The target was Rpo5, a subunit of DNA-directed RNA polymerase. Its binding site spanned a helical patch, neighbouring strands and nearby loops.

Here is the target sequence: MKREILKHQLVPEHVILNESEAKRVLKELDAHPEQLPKIKTTDPVAKAIGAKRGDIVKIIRKSPTAEEFVTYRLVQD

And here is the starting binder, a nanobody: QLQLVESGGGLVQAGGSMRLSCAASRNIEGYYMGWHRQAPGKQRELVAKILEGVTYYADSVKGRFTISRDNTKNTVYLQMNSLKVEDTAVYYCAAVIGENLKRYWGQGTQVTVSS

Modelled complex:
């Protein structure tokens, strides 16, 4: 049921990073996790993908010009 | 390719203020933007960064410098107050694109603080 909300065209793709991917992202951004923008565990998309406190989520958006915007957020309570 | 052009540098007396600008060649919404500096004989160091409105400052500039962005002008700013001689450096704008995590640098702007 919750996976159907993730298929809506208006919801950007959200991917939970594994430990090695998260470390790479933080290294390349020269960032500690708490320096990232946040997404709450109560967010409907975070719930749907099973994101937990401390996860880093990759968010992929398409612009009107078909340019991809990729951002990263820390999951928090 | 993303191009970054810094402006606003120059000579200023200690205790003074200066604002640097970094114009990007395309939309910077969603980009991780920052300022670095390199003093003579020193390694380049992070000064400030802004990630979707979340800011970070090096301890040496905290409370004196403010990073901000205007997405409608594709521009990032560094407001520098209470300048000290040790702030003398070439200041570089940096951007990281989240898709490929590639880092882009401007050519830098010289800031010289005289006592």
């Amino acid at each position: 049921m919750k996976r159907e909300i993730l298929k809506h065209q208006l919801v950007p793709e959200h991917v939970i990073l594994n430990e090695s991917e998260a470390k790479r992202v933080l290294k390349e951004l020269d960032a500690h996790p708490e320096q990232l923008p946040k997404i709450k565990t109560t967010d409907p998309v975070a719930k749907a993908i099973g994101a937990k406190r401390g996860d880093i989520v990759k968010i992929i958006r398409k612009s009107p010009t078909a340019e991809e915007f990729v951002t990263y957020r820390l999951v928090q309570d | 390719q993303l191009q970054l052009v810094e402006s606003g540098g120059g000579l200023v007396q200690a205790g003074g203020s200066m604002r640097l600008s970094c114009a990007a060649s395309r939309n910077i919404e969603g980009y991780y933007m920052g300022w670095h500096r390199q003093a003579p004989g020193k390694q380049r160091e992070l000064v400030a960064k802004i990630l979707e409105g979340v800011t970070y400052y090096a301890d040496s500039v905290k409370g004196r410098f403010t990073i901000s962005r205007d997405n409608t002008k594709n521009t990032v700013y560094l407001q520098m107050n209470s300048l000290k001689v040790e702030d003398t450096a070439v200041y570089y704008c940096a951007a990281v694109i989240g898709e490929n995590l590639k880092r882009y640098w401007g050519q830098g702007t010289q800031v010289t603080v005289s006592s």

Numbering is sequential along each chain, with no antibody scheme. The target's helices presented V25, E28, L29 and Q35, its loops A31, L36 and P37, and its strands K38 and E67 through R73. Every structure and binding effect you will meet was computed, and none was measured. Each step mutated the best design so far, which I'll call the baseline.

We begin with L101->F in the binder's CDR3, where leucine rested against target V25, E28, L29 and Y72. With this mutation, the modelled complex seemed about as tightly bound, and the baseline stayed. Phenylalanine met the same residues, so its extra bulk apparently added little.

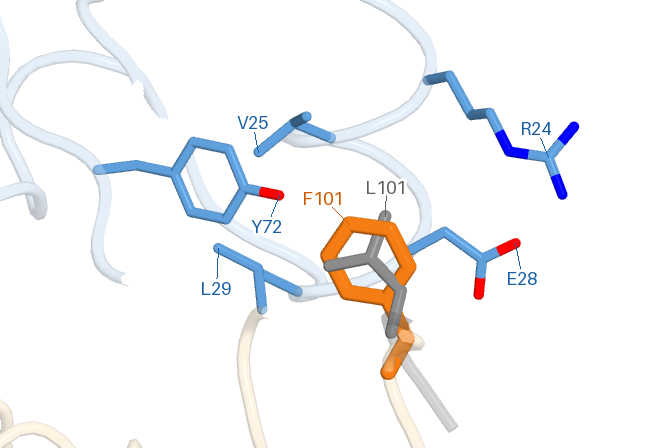
L101->F is shown with the old side chain gray, the new one orange, and target R24, V25, E28, L29 and Y72 blue. Dashes in these pictures mark polar contacts in a single prediction; the text goes by what most predictions agree on, which may be fewer bonds.

Step two was E29->P + V54->A. The glutamate grazed target F69, and the valine lay against target Q35 and P37. The pair was predicted to be on par with the baseline and was not kept. Proline settled on F69, alanine lost contact, and binder Y31 replaced G98 in hydrogen bonding to target Y72. Gains and losses may have cancelled.

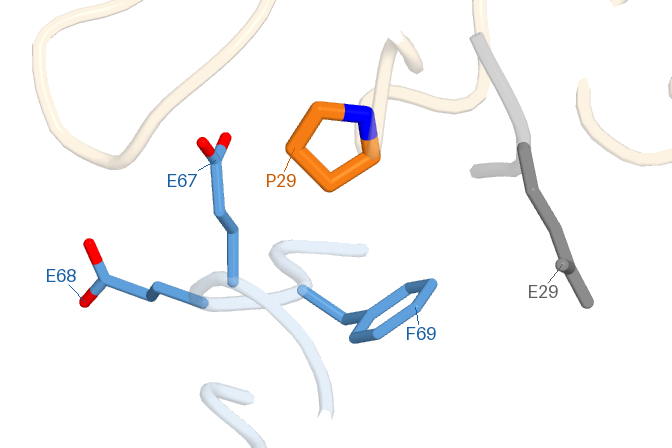
E29->P appears near target E67, E68 and F69, with the old binder laid onto the new pose.

Next came Y32->R + E99->S. The tyrosine touched target L29, while the glutamate met target V70, close to the like-charged E68. As I read the prediction, this was a non-event for binding, so the baseline stood. Arginine hydrogen bonded to L29's backbone and paired with target D30, and serine retained V70. Binder R26 lost its salt bridge to target E67, perhaps offsetting those gains.

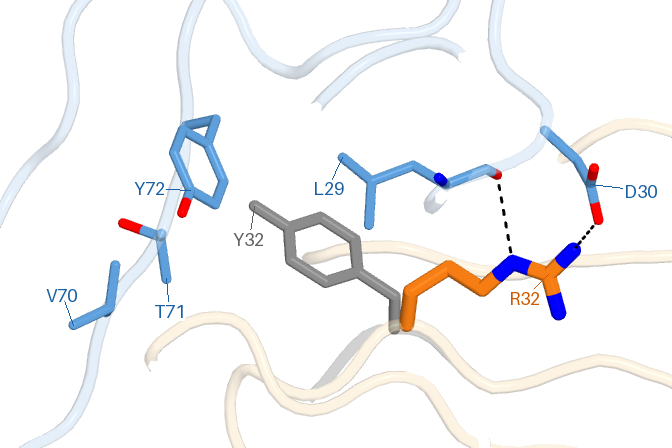
Y32->R is drawn beside target L29, D30, V70, T71 and Y72.

Y32->F + G98->I changed that same tyrosine and a CDR3 glycine whose backbone hydrogen bonded to target Y72. Compared with the baseline, the pair was predicted to reduce affinity, and it was dropped. The variant could not be placed reliably. Perhaps isoleucine crowded the backbone's approach, but neither mutation was tested alone.

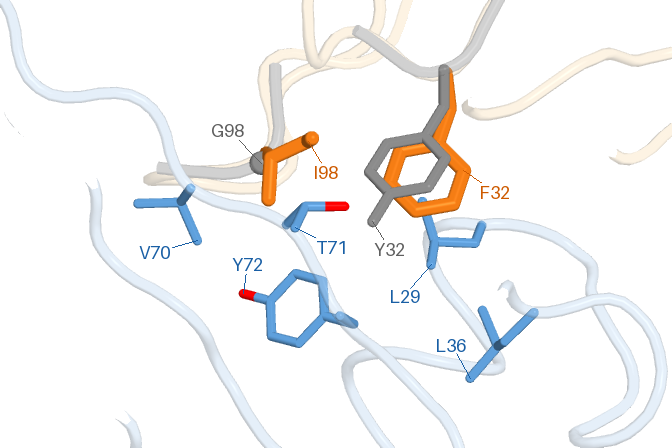
Y32->F + G98->I is shown with target L29, L36, V70, T71 and Y72.

Step five was L51->F + N100->S. The CDR2 leucine sat on target P37, and the asparagine only brushed target R24. Predicted binding improved, and this became the baseline. Phenylalanine reached target A31 and L36 as well as P37, while serine stayed peripheral. I suspect the ring covered this nonpolar patch more fully, although the mutations came together.

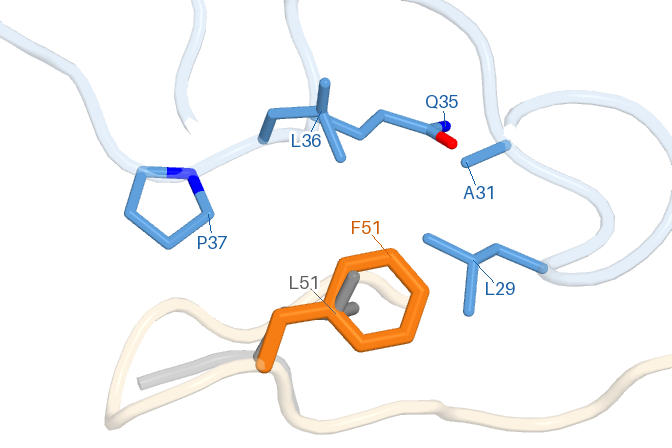
L51->F appears among target L29, A31, Q35, L36 and P37.

Then came L101->N, at a leucine now touching target R24, V25, E28 and Y72. With asparagine, the modelled complex seemed far more loosely bound, so leucine stayed. No dependable pose emerged. Since phenylalanine had been tolerated, this position probably needed a sizeable hydrophobic side chain against the helix.

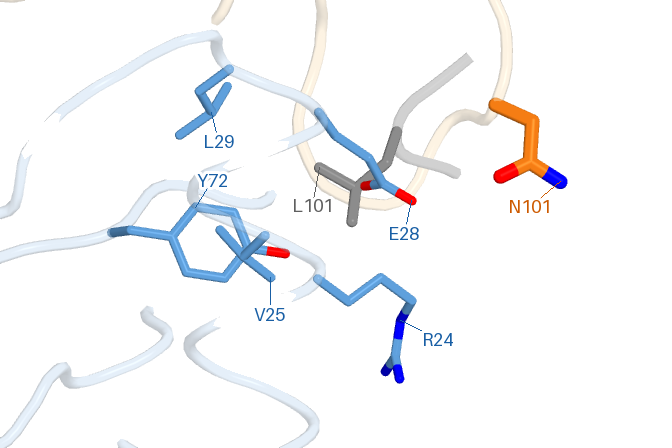
L101->N is drawn with target R24, V25, E28, L29 and Y72.

Step seven, R26->D, reversed the charge of a CDR1 arginine that, in this baseline, scarcely reached target E67. The variant was predicted to bind about as well as the baseline and was set aside. Aspartate found no lasting partner, and binder F51 shifted from target A31 and L36 toward T71. Position 26 apparently contributed little.

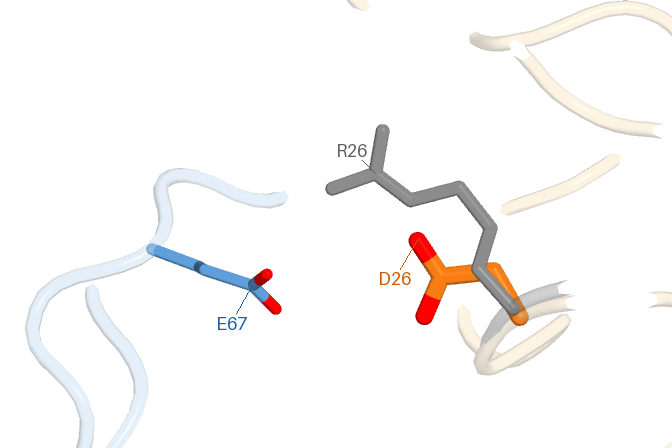
R26->D is shown with target E67.

In G53->Y + V96->I, the glycine had no regular target contact, and the valine leaned on target L29. The way I see it, the pair was a predicted gain for binding, and it became the baseline. Tyrosine lay against target P37 and hydrogen bonded to the backbone of target K38. Isoleucine kept L29, which binder L101 now touched too. A new CDR2 anchor, snugger helix packing, or both could explain it.

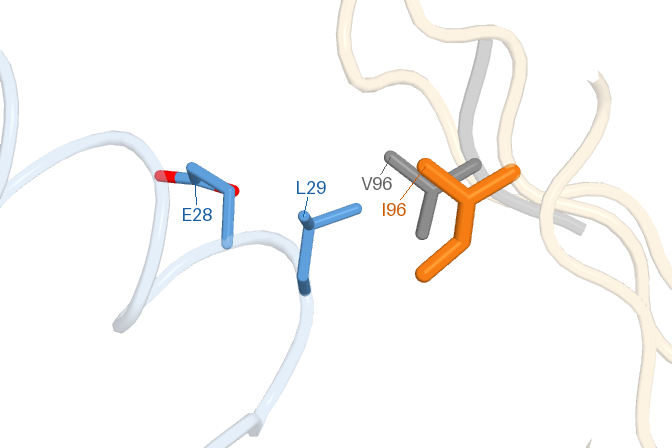
V96->I appears beside target E28 and L29.

Step nine was G30->H + Y32->W. The glycine skimmed target V70 and T71, while the tyrosine now contacted target L29 and Y72 and hydrogen bonded to Y72's backbone. The pair was predicted to lower affinity relative to the baseline and was discarded. Histidine touched target R61, F69 and T71, and tryptophan met L29, T71 and Y72, but the hydrogen bond vanished. In this setting, added packing may not have repaid that loss.

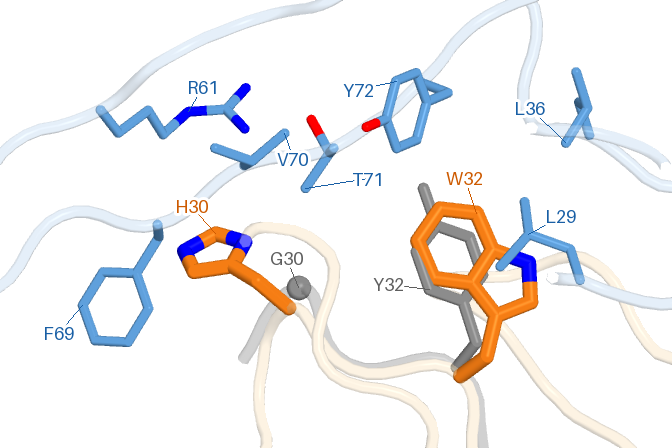
G30->H + Y32->W is drawn with target L29, L36, R61, F69, V70, T71 and Y72.

Y32->K + Y53->N replaced two binder tyrosines, the first engaging target L29 and Y72, the second P37 and K38. Computed binding deteriorated sharply, and the baseline remained. With no trustworthy pose, I can only infer that giving up both rings and their hydrogen bonds was costly. Arginine had been tolerated at position 32 earlier, so positive charge alone is a doubtful explanation.

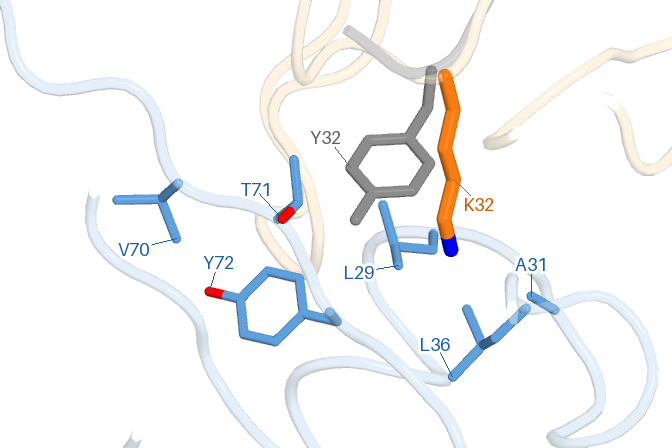
Y32->K, with the variant laid onto the earlier design's pose, appears near target L29, A31, L36, V70, T71 and Y72.

Next was N27->S + E52->Y. The asparagine brushed target F69, and the glutamate rested on target P37 while forming a salt bridge with R73. With these mutations, the modelled complex seemed more loosely bound, and neither was kept. Serine made no lasting contact, and tyrosine retained only P37. The missing salt bridge is my likeliest suspect.

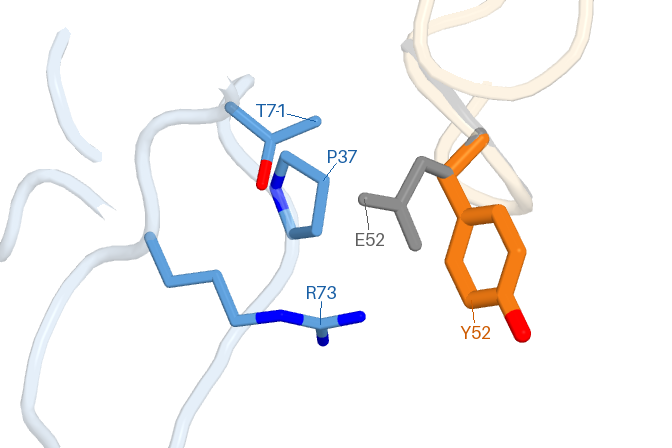
E52->Y is shown beside target P37, T71 and R73.

Step twelve, I97->D, changed a CDR3 isoleucine with no persistent target contact. The prediction was a better binder than the baseline, so it was carried forward. Aspartate made no persistent contact either, although binder E29 now settled against target F69. The contacts don't really explain this result, and an effect on loop shape is only a guess.

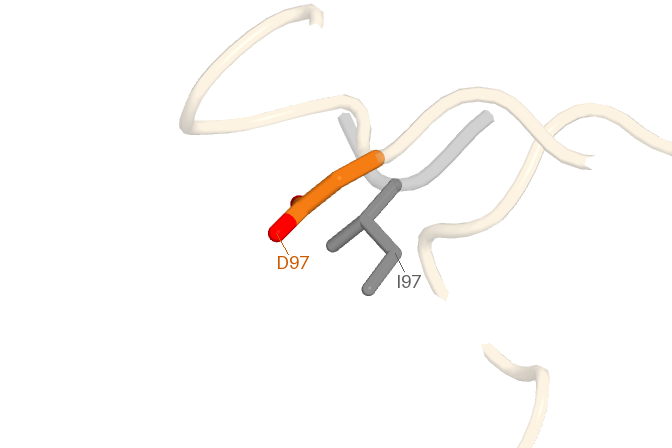
I97->D is shown with no target residue close enough to draw.

R26->N then replaced an arginine that was again salt bridged to target E67. To my eye, this was a non-event for predicted binding, and arginine stayed. Asparagine had no stable partner, suggesting, as aspartate had, that this position was dispensable.

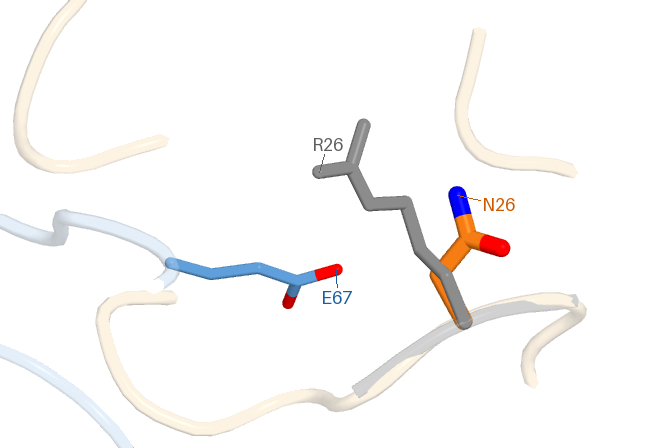
R26->N is drawn with target E67.

Step fourteen was F51->N, where the ring lay against target A31, Q35 and L36. Compared with the baseline, it was predicted to reduce affinity greatly, and it was rejected. Asparagine touched only target P37, and binder V54 lost target L36. A small polar side chain probably could not cover this largely nonpolar patch.

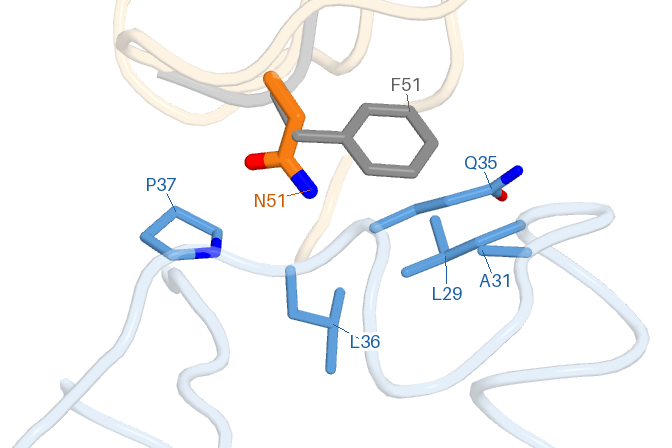
F51->N appears among target L29, A31, Q35, L36 and P37.

E52->R + I96->W changed the glutamate that met target P37 and R73, and the isoleucine on target L29. Predicted binding fell far below the baseline, which was retained. Arginine kept P37 but sat near the positive target residues R61 and R73, while tryptophan still touched L29. Turning attraction into repulsion likely hurt, though tryptophan's bulk may have contributed.

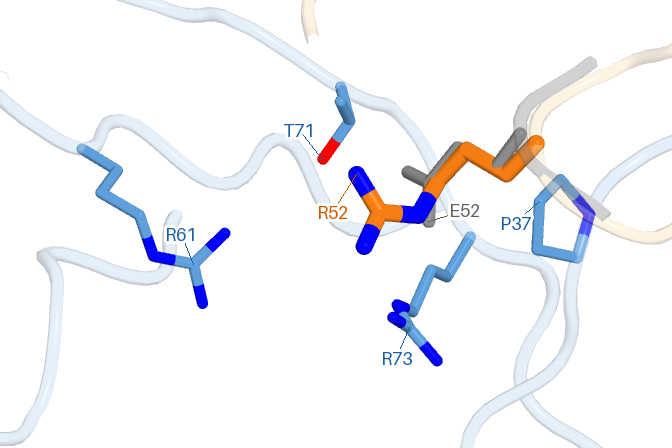
E52->R is shown with target P37, R61, T71 and R73.

Step sixteen was F51->I + V54->R. The phenylalanine touched target A31, Q35 and L36, and the valine Q35, L36 and P37. With this pair, the modelled complex seemed less tightly bound, so the baseline held. Isoleucine met Q35 and P37, and arginine approached the like-charged target K38. Binder Y56 gained a hydrogen bond to Q35's backbone, but binder Y53 lost its hold on P37 and K38. Reduced coverage and repulsion could both have unsettled CDR2.

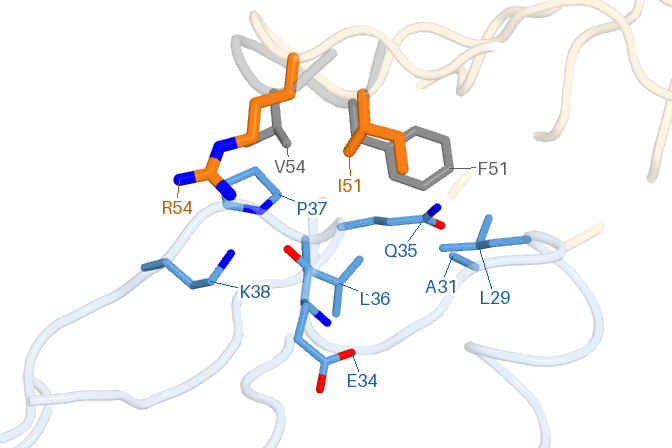
F51->I + V54->R is drawn with target L29, A31, E34, Q35, L36, P37 and K38.

The best design therefore carried L51->F + G53->Y + V96->I + I97->D + N100->S. It was predicted to bind far better than the start, with a confidently modelled interface.

Here is its sequence: QLQLVESGGGLVQAGGSMRLSCAASRNIEGYYMGWHRQAPGKQRELVAKIFEYVTYYADSVKGRFTISRDNTKNTVYLQMNSLKVEDTAVYYCAAIDGESLKRYWGQGTQVTVSS

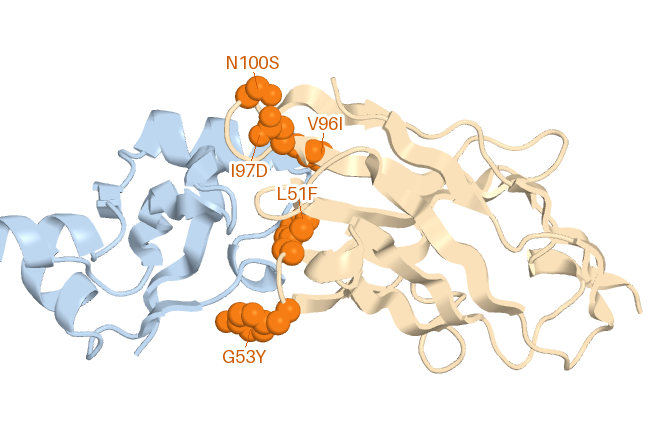
The whole final complex shows the target in pale blue, the binder in pale orange, and side chains differing from the start as orange spheres.

So what did this target want? The predictions favored an aromatic ring at binder position 51 over target A31, Q35 and L36, and a hydrophobic side chain, leucine or phenylalanine, at 101 against the helix. Single mutations made those the clearest lessons. Paired mutations suggested keeping an acid at binder 52 facing target R73, tyrosines at binder 32 and 53 for packing and hydrogen bonds to the target backbone, modest aliphatic residues at 54 and 96, and glycine at 98. Aspartate was favored at binder 97 for unclear reasons, while 26 was forgiving.

The predictions argued against small polar residues at binder 51 and 101, and against positive charge at 52 or 54, near the target's own basic residues.